# Substitutions in a minibinder against a carboxymuconolactone decarboxylase-like protein

The edge of a β-strand poses a double chemical problem: its backbone needs hydrogen-bond partners, while the side chains around it need complementary shape and charge. This site, on a carboxymuconolactone decarboxylase-like domain-containing protein from unclassified Syntrophus, sets such an edge among aromatic, aliphatic and charged residues. All structures and binding outcomes here are computed, and none is measured.

Target sequence: MKLRFSLISRRIFLNTLFGGWLAAFCSGTFYALTRFAFPTLGKEPDFVVLNRKDFEDLANNSVKPFPWGGVVGLYFKKIDGSIIALKGVCTHMECNVAYKPAFVFEQARSKKFVMEQPHIPPKYKHLISIAVAAAVESRMCATVFMKGAAKAGVSKEEIAEAIMVARQARASTIFATAVEGFEELLK

Starting binder, 64 residues: PEVYFNRQGGYYILTIIDDDNGRIIFIHAYSADLLKRNVRRVVRELGVNMSDDELRRAFRLIDQ

A model of the two together, with the target as the first chain:
């Protein structure tokens, strides 16, 4: 009698706890999906006002995040004490970096360093970046890189050829991706 | 007030350190001309103590 009641009570408790967890997960997922469906991108205010006291103690070569209309802004104080404002944009590959100020700064320095390397002319670095973005299926990166290449004087024909190269390289992996599934089907 | 300018991709960003009111003001736009218009509007609306000469210096920073 006592064991049956205790087992029933424990099972009801565990089911309630699991149901609560599932409801929280589903609610969080639904909230995230509705925020995605109603994006605030491009609706940020054209100015933001912050309290200076919150930033007075910031050391040189340091950064502090602040809210900027649904995105993260970065207040960066350079080594010489001058100020740079950066608008944080969350991409799949950059979301975790946006909350690590040293990583955001290092990412910007790394991009500049790569473009300044002397062996591959800048035109071809643009084309390589486009091909890589297309092959990893990053629509935002591909769009940004294609626009940057066009501003740097890369022709649309050259950009199209970079996309054709990426397609060919990606296509070669499709059969390899499927091979384990075919092996299971043929057992 | 101290004024800083930087670009980030297609964004033009001006920072005003408004010590008189204990504020830091970030103003952005997608072009230099739009940024200048936003700066004039925001300086007027917020009552930033900024002379015409200081505004012209800020606009020269934007045009760099």
């Amino acid at each position: 009698m006592k064991l049956r009641f205790s087992l029933i009570s424990r099972r009801i408790f565990l089911n309630t706890l699991f149901g609560g967890w599932l409801a929280a997960f589903c609610s969080g997922t639904f909230y995230a999906l509705t925020r995605f469906a109603f994006p605030t991108l491009g609706k940020e205010p054209d100015f933001v006002v912050l309290n200076r006291k919150d930033f007075e103690d910031l050391a040189n070569n340091s950064v502090k995040p602040f809210p900027w209309g649904g995105v993260v802004g970065l207040y960066f104080k350079k080594i010489d004490g001058s100020i740079i404002a950066l608008k944080g944009v969350c991409t799949h590959m950059e979301c975790n970096v946006a909350y690590k100020p040293a990583f955001v700064f290092e990412q910007a320095r790394s991009k500049k360093f790569v473009m300044e390397q002397p062996h591959i002319p800048p035109k071809y670095k643009h084309l390589i970046s486009i091909a890589v973005a297309a092959a990893v299926e990053s629509r935002m990166c591909a769009t940004v890189f294609m626009k940057g290449a066009a501003k740097a004087g890369v022709s649309k024909e050259e950009i199209a050829e970079a996309i054709m190269v990426a397609r060919q390289a990606r296509a070669s992996t499709i059969f390899a991706t499927a091979v384990e599934g075919f092996e299971e089907l043929l057992k | 007030p101290e004024v800083y300018f930087n670009r980030q991709g297609g964004y033009y960003i001006l920072t005003i350190i408004d010590d008189d009111n204990g504020r830091i003001i970030f103003i952005h736009a997608y072009s230099a001309d739009l940024l200048k218009r936003n700066v004039r509007r925001v300086v007027r609306e917020l009552g930033v103590n900024m002379s015409d000469d200081e505004l012209r210096r800020a606009f020269r920073l934007i045009d760099q």

The binder's third strand pairs with the target, with G22, I24, F26 and H28 making backbone hydrogen bonds to target R52, L50, V48 and D46, respectively. Its first strand lies along target S82 to K87, and its first helix meets target D46 and F47. Each mutant is made from the best design so far and compared with it.

## Y4Q, Y30A and V42T

The Y4Q, Y30A, V42T mutant's predicted affinity for the target is about unchanged. In the binder's first strand, Q4 keeps tyrosine's contact with target S82 but loses I83. In a loop, A30 gives up the hydrogen bond to target E44, while T42 rests on target F47 as valine does.

Elsewhere, binder T15 and F26 gain contact with target I83, and F26 with target I84, while binder I17 and I24 lose target R52 and F55, respectively. These shifts may offset one another. The starting design stays.

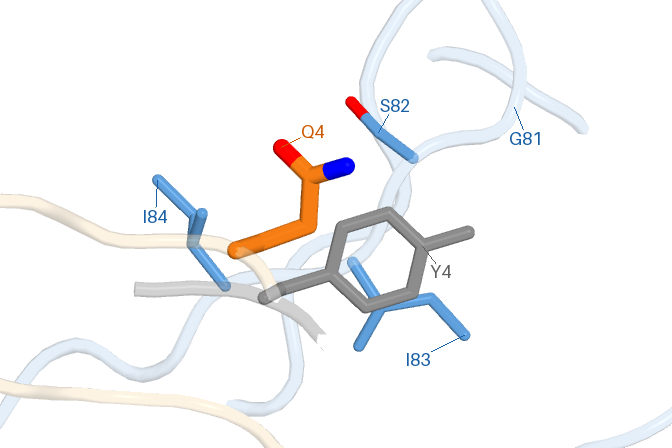
Y4Q beside target G81, S82, I83 and I84, with the old side chain in gray, the new one in orange and target residues in blue. In every panel, a dashed line is a polar contact in that particular model; the text goes by what most predictions agree on, which may be fewer bonds.

## I17M and V42L

With I17M and V42L, modelled binding stays level. M17, in the second strand, lies against target R52 as isoleucine does, and L42 still covers target F47, although binder I27 loses touch with that ring. Both substitutions preserve hydrophobic character, which may be why they are tolerated. Neither is kept.

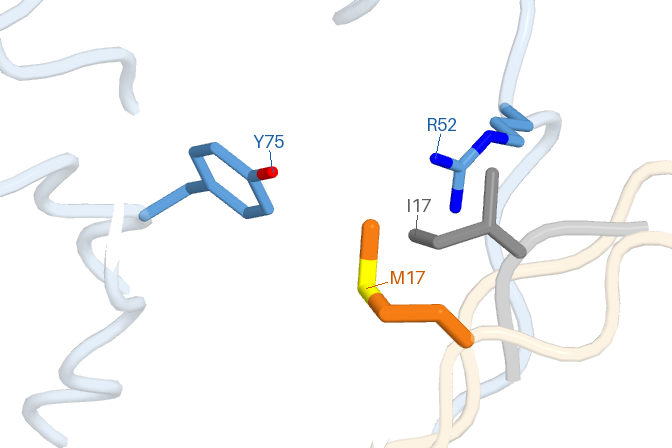
I17M with target R52 and Y75.

## F26I

Put simply, F26I is predicted to make the binder stick more tightly. In the middle of the pairing strand, phenylalanine touches target L50, F66, W68, Y75 and A85. Isoleucine keeps F66, W68 and A85 from that patch, along with the backbone hydrogen bond to target V48.

Reduced contact does not itself explain a gain. A β-branched side chain favors strand geometry, and it may fit this hydrophobic patch with less strain than a ring. F26I is carried forward.

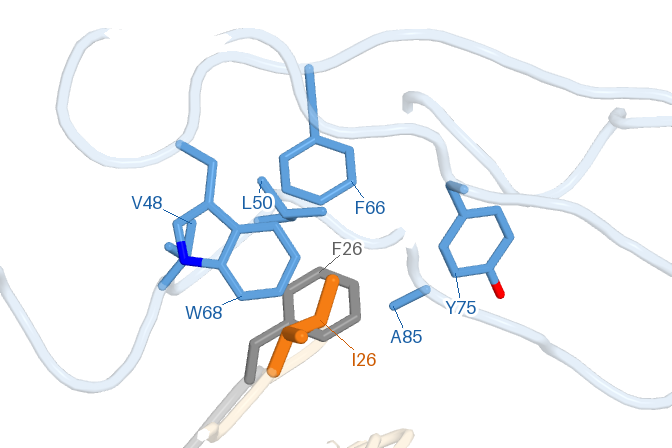
F26I among target V48, L50, F66, W68, Y75 and A85.

## T15F, N38H and V42Q

T15F, N38H and V42Q together are expected to impair binding severely. Beforehand, second-strand T15 sits on target I83, while in the first helix N38 grazes target D46 and V42 meets target F47. The mutant cannot be placed reliably on the target, so its contacts are unknown. Crowding by F15 or a long polar side chain against the target's aromatic ring could be responsible, but no substitution is isolated. All are dropped.

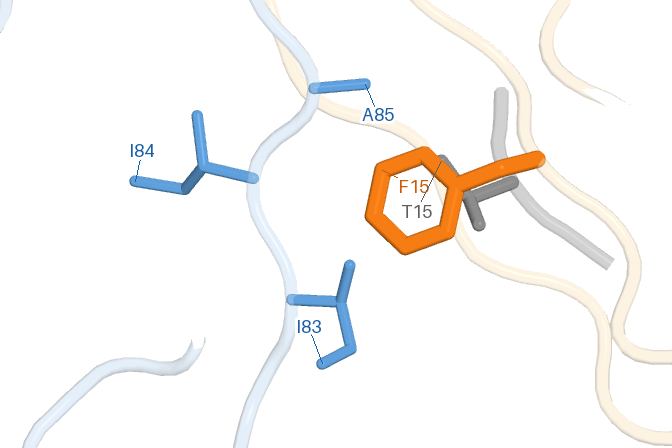
T15F near target I83, I84 and A85, with the mutant laid onto the earlier design's pose.

## Y4F

The Y4F mutant's computed affinity is maintained. Phenylalanine lies against target S82 and I83 just as tyrosine does, suggesting that the hydroxyl adds little at this first-strand position. The best design so far retains Y4.

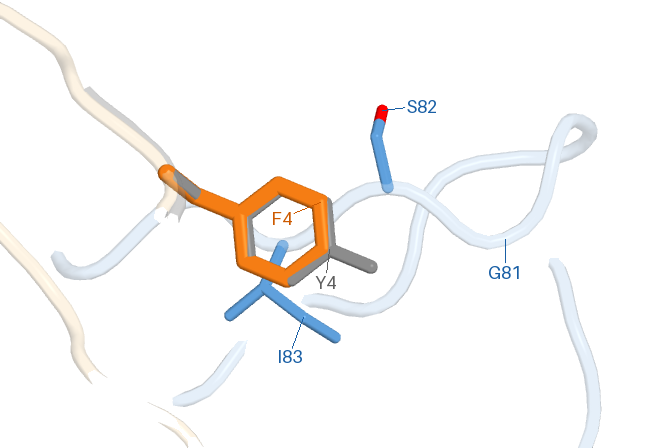
Y4F beside target G81, S82 and I83.

## Y4I, Q8W and I25Y

Given Y4I, Q8W and I25Y, predicted binding drops. I4 holds target I83 but loses S82. Further along the first strand, W8 reproduces glutamine's contacts with target L86 and K87, including the hydrogen bond to the K87 backbone. In the third strand, Y25 settles on target V49, where isoleucine only brushes F47, V48 and V49.

The contacts change too little to identify a cause, and the mutant is set aside.

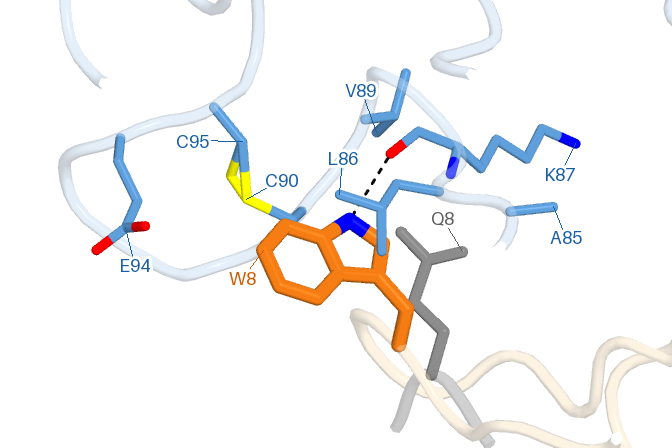
Q8W with nearby target residues, including A85, L86, K87 and V89.

## I24F

In the model, I24F makes the binder hold the target less tightly. Both side chains at this third-strand position touch target R52, F55 and Y75, and the backbone bond to target L50 persists. Nearby, however, binder I17 loses target R52. The larger ring may disturb the packing around that arginine without reaching any new partner. I24 stays.

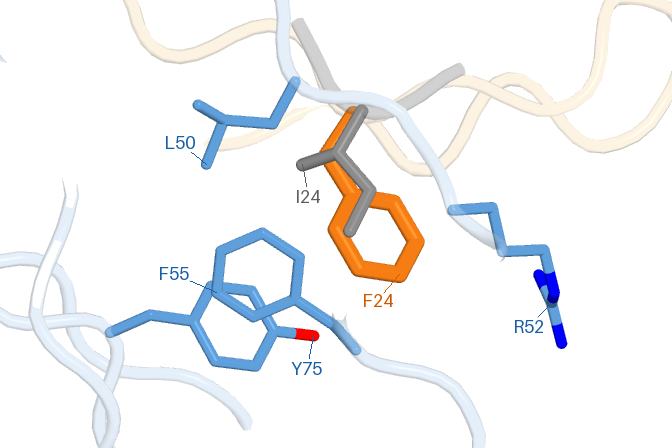
I24F among target L50, R52, F55 and Y75.

## G9L

G9L is predicted to make no real difference to binding. Neither glycine nor leucine at this loop position holds a lasting contact with the target, so the added hydrophobic surface probably goes unused. Elsewhere, binder D19 gains packing against target R52, with no evident benefit. The substitution is not kept.

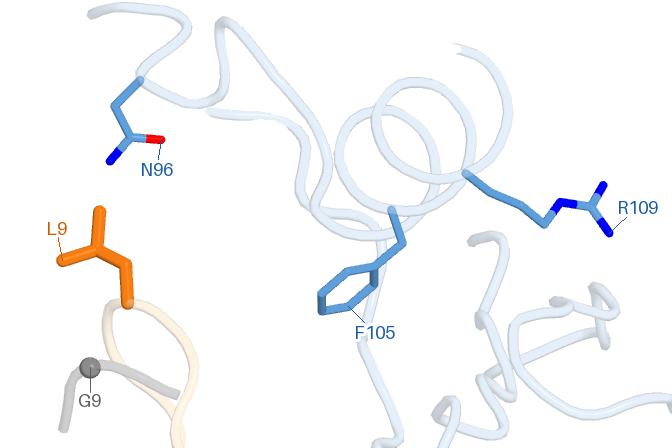
G9L with target N96, F105 and R109.

## N6W, I26Y and L46F

The N6W, I26Y, L46F mutant's predicted affinity decreases sharply. In the best design so far, first-strand N6 touches target I84 and hydrogen-bonds to the backbone of target A85, I26 fits the hydrophobic patch, and first-helix L46 meets target F47.

The mutant has no dependable bound arrangement. Each substitution puts a larger, aromatic side chain at an existing contact, so crowding is plausible, though the blame cannot be divided. None is retained.

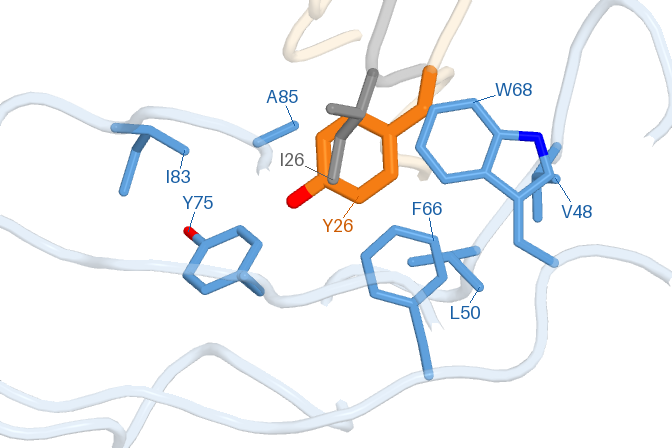
I26Y with target V48, L50, F66, W68, Y75, I83 and A85.

## H28N and N38E

With H28N and N38E, modelled binding rises. At the end of the pairing strand, N28 keeps the backbone bond to target D46 and the contact with target W68. It trades histidine's hydrogen bonds to target K87 and the P45 backbone for a further one to D46. In the first helix, E38 rests on target P45, whereas asparagine only skims target D46.

Binder A29 and Y30 gain target P45 and K43, respectively. Meanwhile, binder I13 leaves target W68, binder L46 leaves target F47, and the salt bridge from binder R41 to target D46 is lost. This end of the interface seems to settle toward the target's loop, although neither substitution can be credited alone. Both are carried forward.

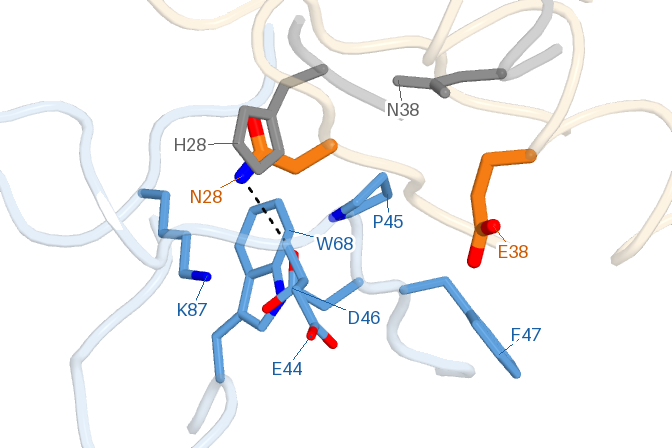
H28N and N38E with target E44, P45, D46, F47, W68 and K87.

## I24L and E38P

Together, I24L and E38P loosen the binder's predicted grip. L24 keeps the backbone bond to target L50 and the contacts with target F55 and Y75, but its side chain leans on target L50 instead of R52. P38 loses target P45, while binder I13 regains target W68.

Proline lacks the backbone NH used in helical hydrogen bonding, and leucine lacks isoleucine's β-branch, so either could contribute. Both are dropped.

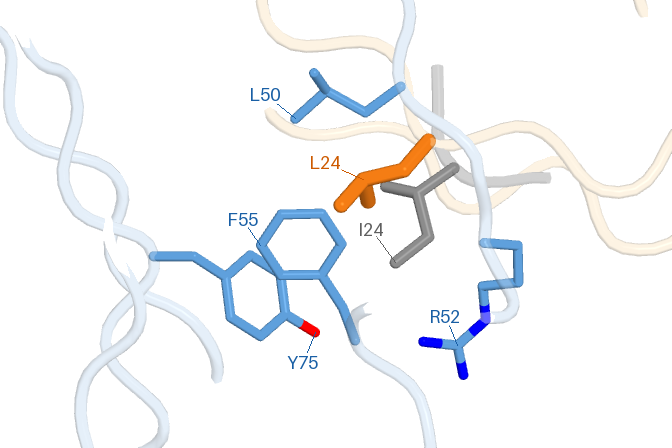
I24L among target L50, R52, F55 and Y75.

## L14T, G22D and L34E

L14T, G22D and L34E are expected to improve binding. At the start of the pairing strand, D22 preserves glycine's backbone bond to target R52 and adds salt bridges to target R52 and K53. In the first helix, E34 makes fuller contact with target P45 than leucine does, while binder A29 loses that proline. Second-strand position 14 has no persistent target contact before or after.

A carboxylate beside adjacent basic residues is an attractive explanation, but G22D is not tested alone. All three substitutions enter the best design so far.

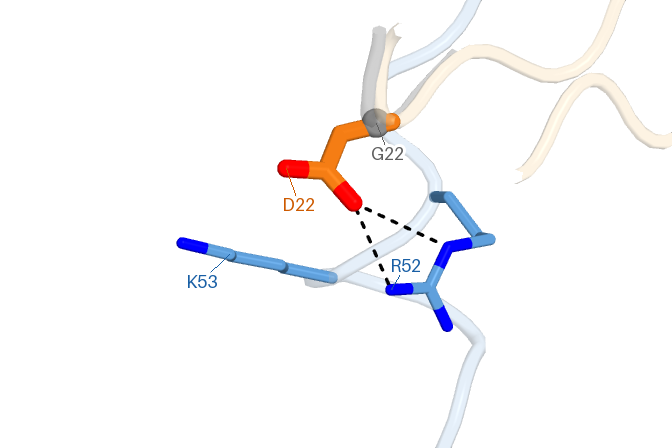
G22D beside target R52 and K53.

## L55I

The L55I mutant's computed affinity is essentially the same. This second-helix position makes no stable contact with the target as either isomer, which fits a neutral result. Binder I13 picks up target W68 again without apparent advantage. L55 stays.

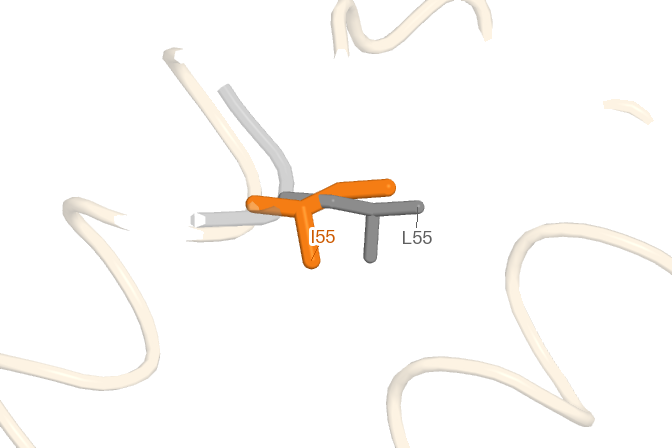
L55I, with no target residue close enough to be drawn.

## Y11V, D22E and E34A

Predicted binding falls with Y11V, D22E and E34A. In the second strand, V11 loses tyrosine's contact with target K87, and in the helix A34 no longer reaches target P45. E22 retains the backbone bond to target R52 and the salt bridge to target K53, but loses the bridge to R52, perhaps because the extra methylene displaces its charge.

Binder I13 and A29 regain target W68 and P45, respectively, apparently without compensating. Any of the losses could matter, and the mutant is discarded.

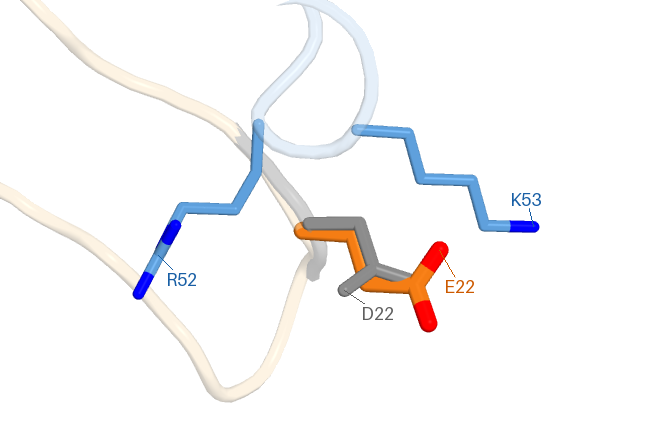
D22E beside target R52 and K53.

## I13W

Put simply, I13W is predicted to make the binder stick far less tightly. Isoleucine at this second-strand position touches target A85, and tryptophan extends to target W68 and L86 as well. Binder I26 also gains packing on target V48.

However, binder Q8 loses both target L86 and its hydrogen bond to the backbone of target K87, and binder Y11 loses K87 too. The indole probably acts as a wedge, making its own contacts while lifting its neighbors away. I13 stays.

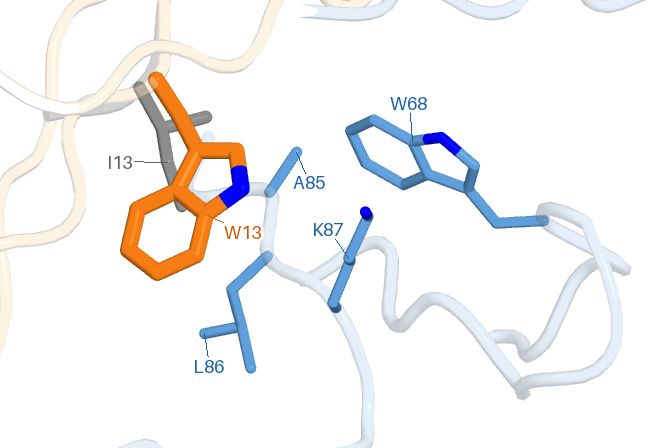
I13W among target W68, A85, L86 and K87.

## The resulting design

The best design overall carries L14T, G22D, F26I, H28N, L34E and N38E. Its predicted binding is far better than that of the starting design, and its interface is modelled with confidence.

Final sequence: PEVYFNRQGGYYITTIIDDDNDRIIIINAYSADELKREVRRVVRELGVNMSDDELRRAFRLIDQ

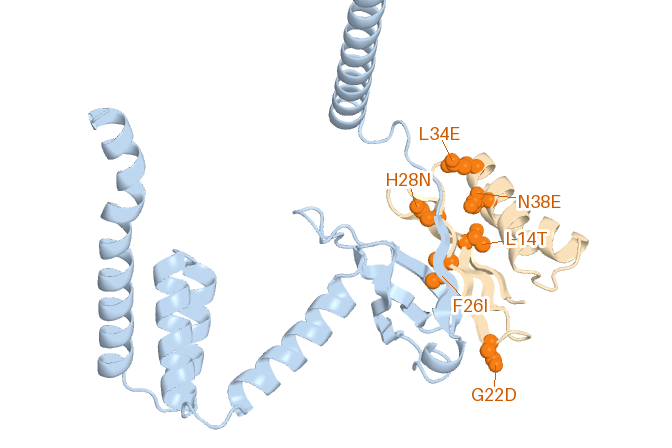
The whole final complex, with the target in pale blue, the binder in pale orange and side chains that differ from the start as orange spheres.

## What this target wants from a binder

The predictions favor a strand paired with the target through binder positions 22, 24, 26 and 28, with compact, β-branched hydrophobic side chains at its center. Isoleucine outperforms phenylalanine at both 24 and 26 in single substitutions. At the ends, they favor D22 beside target R52 and K53, and N28 beside target D46, with binder E34 and E38 against target P45. These latter preferences come only from combined substitutions.

Alongside the pairing strand, binder N6, Q8, Y11 and I13 cover target I84 to K87. Binder position 4 accepts either tyrosine or phenylalanine, and the substitutions tried at noncontacting positions 9 and 55 bring nothing.

The predictions chiefly warn against excess bulk at existing contacts, most clearly tryptophan at binder position 13. Less certainly, they disfavor proline in the first helix and lengthening binder D22. At this site, modelled binding seems to depend more on a side chain fitting among its neighbors than on how much of the target it touches.